# Designing a minibinder against eukaryotic translation initiation factor 6

The binder covered a broad surface of eukaryotic translation initiation factor 6, made up of strands from both ends of the target chain, a helix and the loops between them. The starting design was a 65-residue minibinder with three strands and a helix.

Target sequence: MAVRAQFENSNELGVFSRLTNSYCLVAIGGSENFYSVFESELGDVIPVVHASIAGTRIVGRLSAGNRKGLLVPSTTTDQELQHLRNSLPDSVKIQRIEERLSALGNVIACNDYVALVHPDIDRETQEIIRDVLEVEVFTQTIAGNVLVGSYCAISNQGGLVHPRTTVQDQDELSSLLQIPLVVRFV

Starting binder: DDDKREAVIIVIVRDDDGRVDILAFPFEYDPDDEDELDRLVRKLYKLFARGNEVTIIIIPSPDDR

Nothing was measured: the structures were computed, and every effect on binding reflects a prediction model's assessment of the interface. Each round was made on the running best and compared with it. Substitutions came in groups, so explanations are inferences. Residues belong to the binder unless marked as the target's.

## Round 1: glutamine in place of Asp21, threonine in place of Ile22, glutamate in place of Ile58

This variant was predicted to bind far worse, and the model could not place it reliably. Asp21 had hydrogen-bonded to target Asn21 and Ser155 and the backbone of target Asn156 and Gln157, a network that longer, neutral glutamine might not fit. Threonine also offered less nonpolar surface where Ile22 had met target Leu19 and Ile46. Ile58 had made no consistent contact.

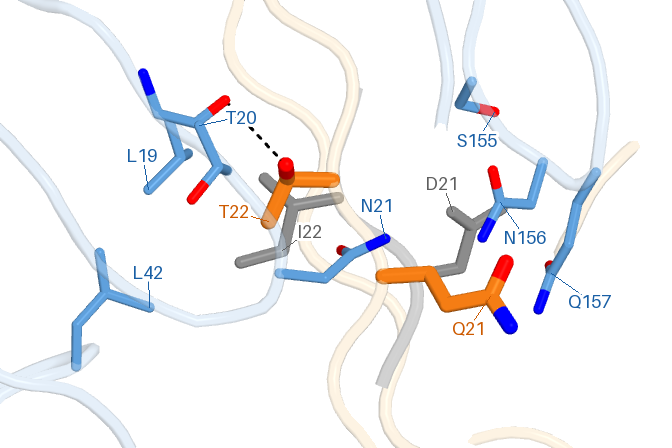
Glutamine in place of Asp21 and threonine in place of Ile22 near target Leu19, Asn21 and Ser155, with old side chains gray, new ones orange and target residues blue. These views use one predicted model apiece and draw its polar contacts as dashes; the text goes by what most predictions agree on, which may be fewer bonds.

## Round 2: lysine in place of Leu44, histidine in place of Tyr45

Predicted affinity was far lower, with no dependable binding arrangement. Leu44 had only grazed target Leu160, and Tyr45 had no lasting contact, so lost contacts explained little. The charged lysine may have disturbed the binder helix's own packing.

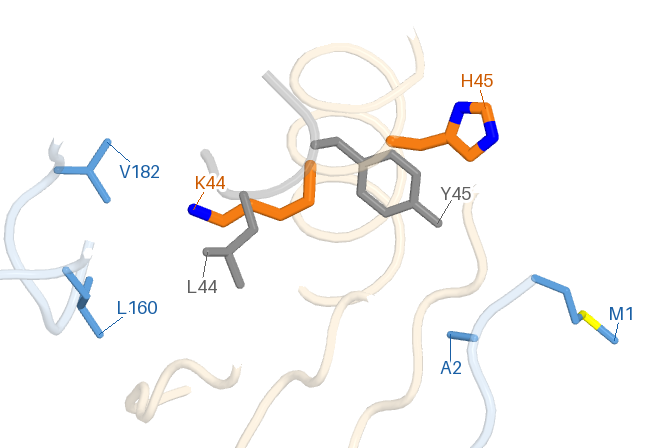
Lysine in place of Leu44 and histidine in place of Tyr45, with target Met1, Ala2, Leu160 and Val182.

## Round 3: glutamine in place of Glu6, tyrosine in place of Thr55 and Ser61

The set was predicted to be harmless but no help, and was not kept. The binder shifted, and at previously unengaged positions Tyr55 hydrogen-bonded to target Glu41 while Tyr61 reached target Gly14, Phe16 and Phe34. Losses may have offset this: position 6 left target Asn11, and Val8 left target Leu13.

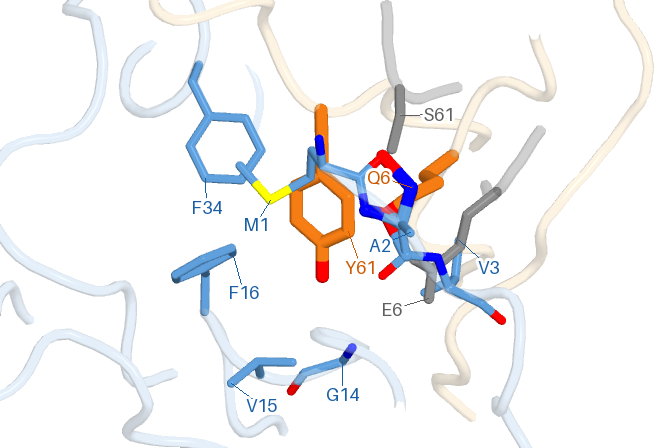
Tyrosine in place of Ser61 and glutamine in place of Glu6, with target Gly14, Phe16 and Phe34.

## Round 4: alanine in place of Arg39 and Tyr45, lysine in place of Ile56, glutamate in place of Pro60

The design was predicted to bind much worse. None of the replaced residues had touched the target consistently. Lys56 formed a salt bridge with target Glu41, and Glu60 lay against nonpolar target Phe7 and Leu13, poor company for a charge. The binder also moved, pulling Ile57 off target Glu41 and Ile59 off target Val37.

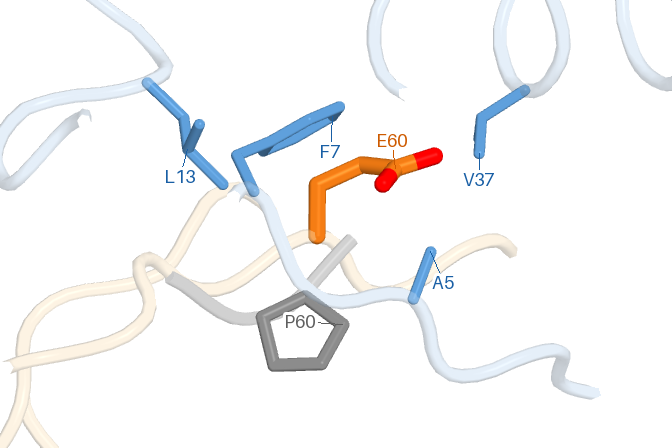
Glutamate in place of Pro60 near target Phe7 and Leu13, with the old binder laid onto the new pose.

## Round 5: glutamine in place of Phe27, valine in place of Ile57

Predicted affinity was essentially unchanged, and the starting design stayed the running best. Gln27 traded aromatic packing against target Phe185 for a hydrogen bond to its backbone. Val57, though smaller, still rested on target Glu41.

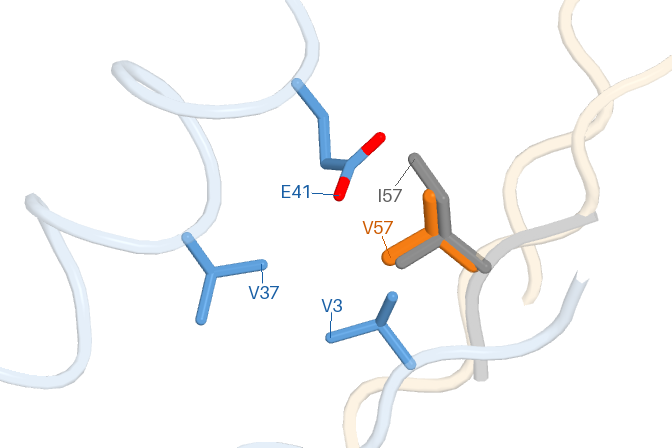
Valine in place of Ile57, with target Val3, Val37 and Glu41.

## Round 6: tyrosine in place of Ile22, leucine in place of Pro60

These substitutions were predicted to be very harmful. Tyr22 kept isoleucine's contacts and added packing with target Asn21 and Leu42, but Ile10 lost target Leu19 and Val20 lost target Val45, suggesting that the ring crowded the site. Leu60, unlike proline, paired its backbone with target Ala5 and Phe7, without rescuing the design.

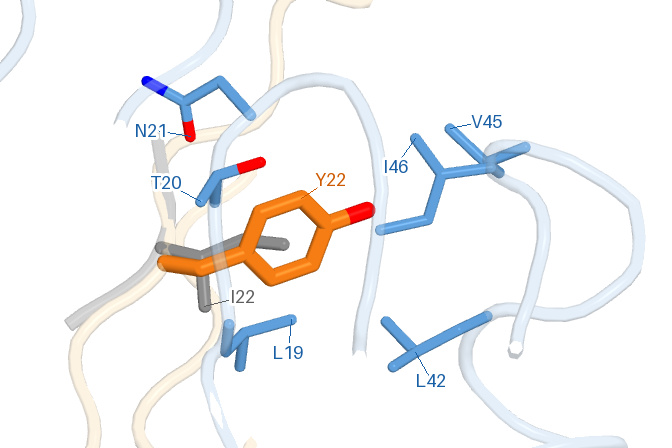
Tyrosine in place of Ile22, among target Leu19, Asn21, Leu42 and Ile46.

## Round 7: leucine in place of Ile12, glutamate in place of Ala24

The variant was predicted to bind about as well and was set aside. Position 12 switched nonpolar partners, from target Leu42 to Val45. Glu24 stayed against target Leu19 and added a hydrogen bond to target Ser17, while Ile22 lost target Ile46.

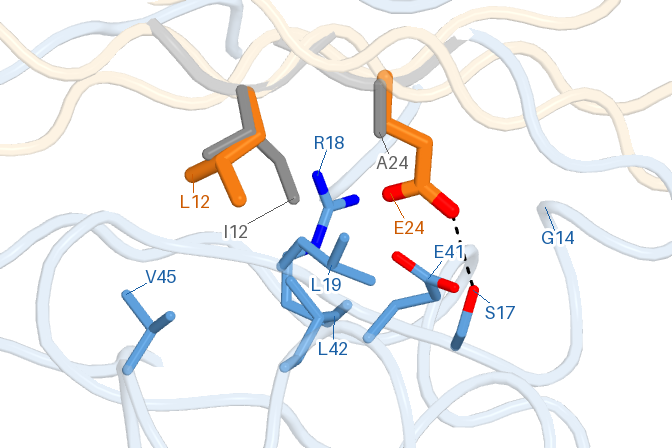
Glutamate in place of Ala24 and leucine in place of Ile12, with target Ser17, Leu19, Leu42 and Val45.

## Round 8: histidine in place of Phe48, proline in place of Ile59

Predicted affinity was much lower, and no credible complex emerged. Phe48 had covered target Gln157 and Gly158, where a smaller, polar ring might pack less well. Ile59 had touched target Leu13 and Val37, and proline could also have distorted its strand.

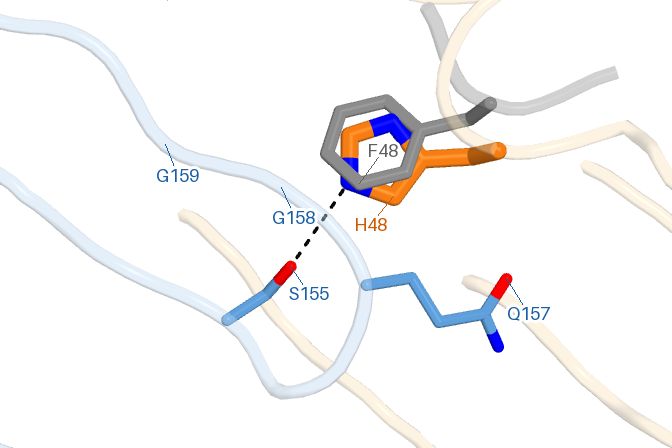
Histidine in place of Phe48, beside target Gln157 and Gly158.

## Round 9: glutamine in place of Phe27, threonine in place of Ile58, methionine in place of Pro60

This combination was predicted to bind better and became the running best. Gln27 again bonded to the backbone of target Phe185, and Lys43 gained a bond to that of target Val183. Previously unengaged positions 58 and 60 now brushed the target's first strand, from Arg4 to Phe7.

Gln27 had brought no net gain in round 5, which pointed tentatively toward the other substitutions. Removing proline frees a backbone NH for strand pairing, but that alone had not sufficed in rounds 4 and 6.

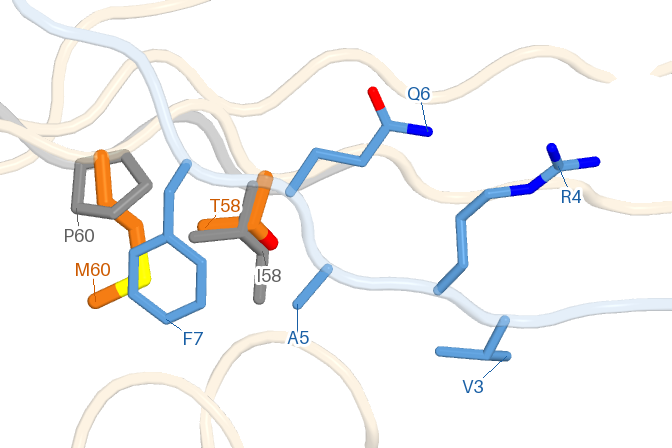
Methionine in place of Pro60 and threonine in place of Ile58, along target Val3 to Phe7.

## Round 10: leucine in place of Val8 and Ile22

Predicted affinity was higher, and both leucines were carried forward. Leu8 kept valine's contact with target Leu13 and extended to target Phe38, plausibly filling that nonpolar patch better. Leu22 preserved the packing with target Leu19 and Ile46 and the backbone bond to target Asn21. Elsewhere, Ile57 and Ser61 engaged the target's first strand, although Ile10 lost target Leu19.

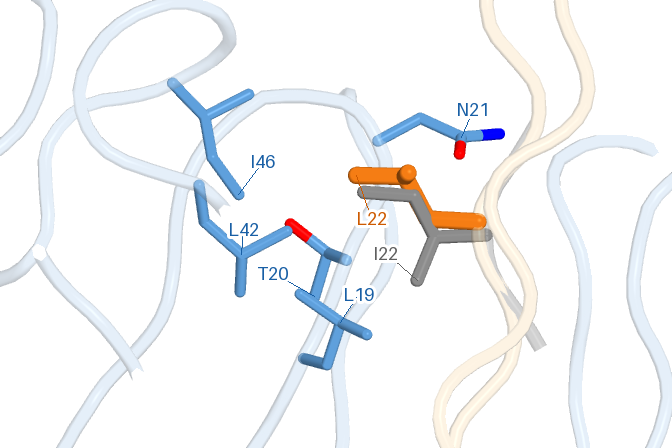
Leucine in place of Ile22, among target Leu19, Asn21, Leu42 and Ile46.

## Round 11: phenylalanine in place of Tyr45, lysine in place of Pro62

The pair was predicted to make little difference and was dropped. Phe45 found new contacts with target Met1 and Ala2. Pro62 had sat on target Ala5 and Gln6, whereas Lys62 met target Glu8 and paired its backbone with target Phe7. Thr58 lost its backbone bond to target Met1 and Val54 gained one, suggesting that the strands simply paired in another register.

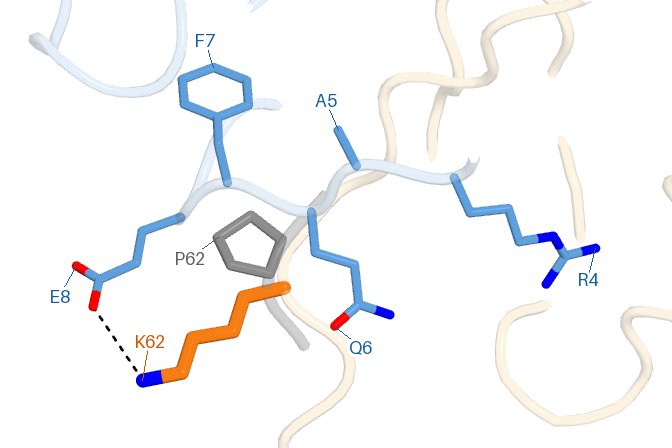
Lysine in place of Pro62, along target Arg4 to Glu8.

## Round 12: arginine in place of Lys4, lysine in place of Leu44

This design was predicted to bind worse. Arg4 lost lysine's hydrogen bond to the backbone of target Val186. Lys44 abandoned target Leu160 for target Val182, Val183 and Phe185, while Leu22 lost target Leu19 and Ile46. As in round 2, a charge may have suited this nonpolar setting poorly.

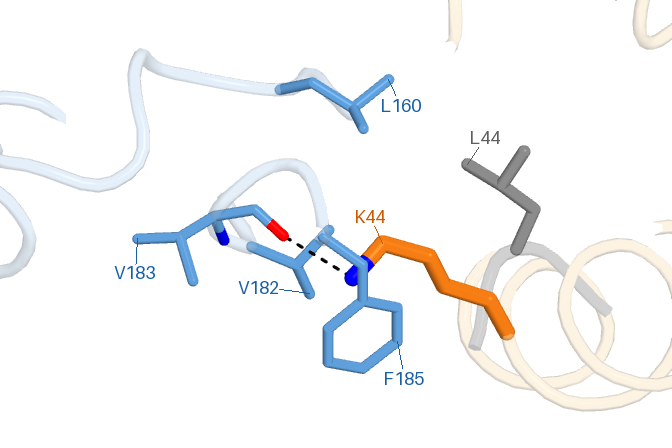
Lysine in place of Leu44, with target Leu160, Val182, Val183 and Phe185.

## Round 13: phenylalanine in place of Glu34 and Asn52, tyrosine in place of Leu37, methionine in place of Leu44

The group was predicted to be harmful. Phe52 touched target Gln157 but could not reproduce asparagine's hydrogen bond to it. Met44 retained target Leu160, although Phe25 lost target Ala153. Neither Phe34 nor Tyr37 settled against the target, and position 34 had barely reached target Arg4 before.

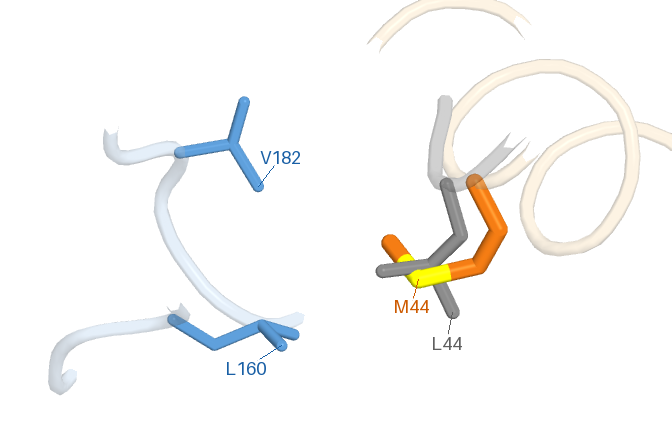
Methionine in place of Leu44, near target Leu160 and Val182.

## Round 14: proline in place of Asp2, serine in place of Ala24, alanine in place of Glu36, valine in place of Lys43

The variant was predicted to bind better and took over as the running best. Val43 exchanged lysine's bond to the backbone of target Val183 for packing against target Val182 and Phe185, a plausible benefit on that nonpolar surface. Ala36 only skimmed target Phe185, where glutamate had lain. Ser24 kept target Leu19, and position 2 remained out of contact. No substitution could be credited individually.

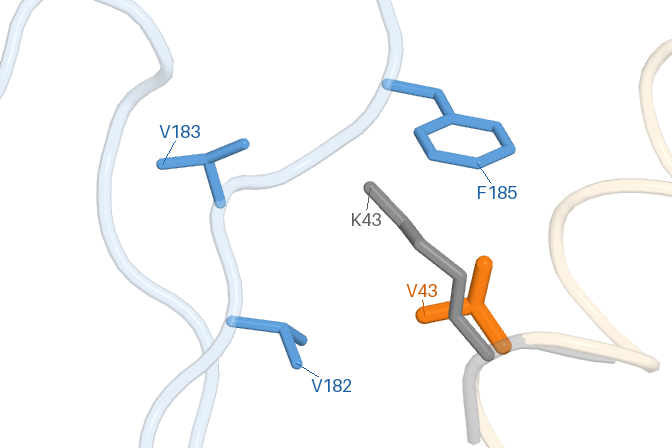
Valine in place of Lys43, beside target Val182, Val183 and Phe185.

## Round 15: glutamate in place of Leu8, tryptophan in place of Arg14, phenylalanine in place of Leu44

Predicted affinity was far lower. Glu8 kept target Leu13 but lost target Gly14 and Phe38, and nearby Glu6 lost its bonds to the backbone of target Leu13 and Gly14. A charge in this nonpolar patch was a likely cause. Trp14, like arginine, hardly reached target Val45, and Phe44 added target Phe185 to its contact with target Leu160.

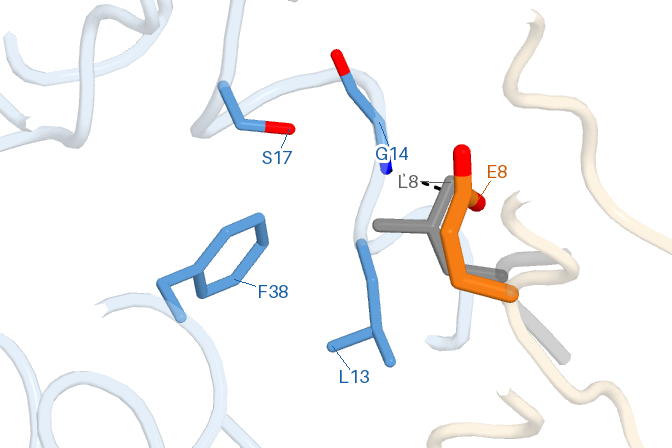
Glutamate in place of Leu8, with target Leu13, Gly14 and Phe38.

## Round 16: tyrosine in place of Glu6, phenylalanine in place of Leu47, valine in place of Ile59, glutamate in place of Asp63

The design was predicted to bind worse. Tyr6 touched target Asn11 but lacked glutamate's bonds to the target backbone. Shorter Val59 loosened the packing with target Ala5, Val37 and Phe38, and position 63 lost a faint contact with target Arg4. Phe47 added target Gly158 and Leu181 to leucine's contacts, yet Val43 lost target Val182 and Leu44 lost target Leu160, perhaps displaced by the ring.

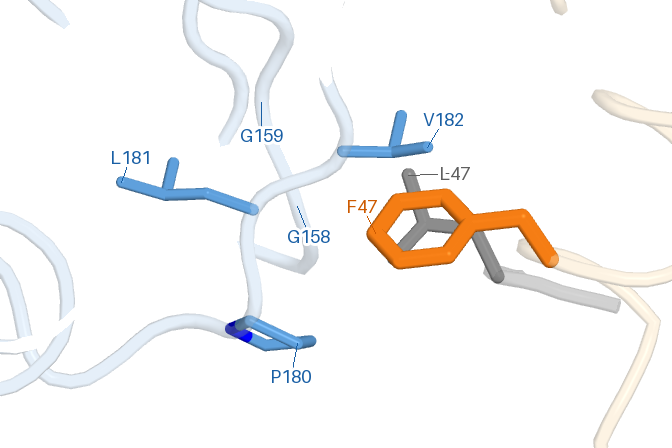
Phenylalanine in place of Leu47, among target Gly158, Pro180, Leu181 and Val182.

## What the target wants from a binder

The best design, combining rounds 9, 10 and 14, was predicted to bind far better than the start, with a confidently modelled interface.

Final binder: DPDKREALIIVIVRDDDGRVDLLSFPQEYDPDDEDALDRLVRVLYKLFARGNEVTIITIMSPDDR

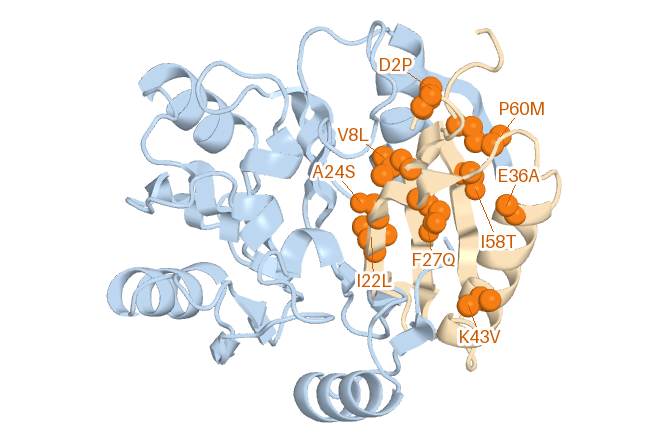
The final complex, with the target pale blue, the binder pale orange and side chains that differ from the start as orange spheres.

The predictions favored medium-sized aliphatic side chains on the target's nonpolar patches: Leu8 against target Leu13 and Phe38, Leu22 against target Leu19, Leu42 and Ile46, and Ile59 against target Val37 and Phe38. On the binder's helix, Val43, Leu44 and Leu47 covered target Leu160, Pro180, Val182 and Phe185, while the ring of Phe48 lay on target Gly158.

They also favored keeping well-placed polar groups: Asp21 at target Asn21 and Ser155 to Gln157, Asn52 at target Gln157, and Glu6 at the backbone of target Leu13 and Gly14. Residues 56 to 60 paired with the target's first strand, calling for a proline-free backbone there.

The choices to avoid, with the caveat that none was tested alone, were charges at positions 8 and 44, aromatic rings at 22, 44 and 47, and weakening of those polar anchors. Extra contacts often brought no predicted gain when established ones were lost.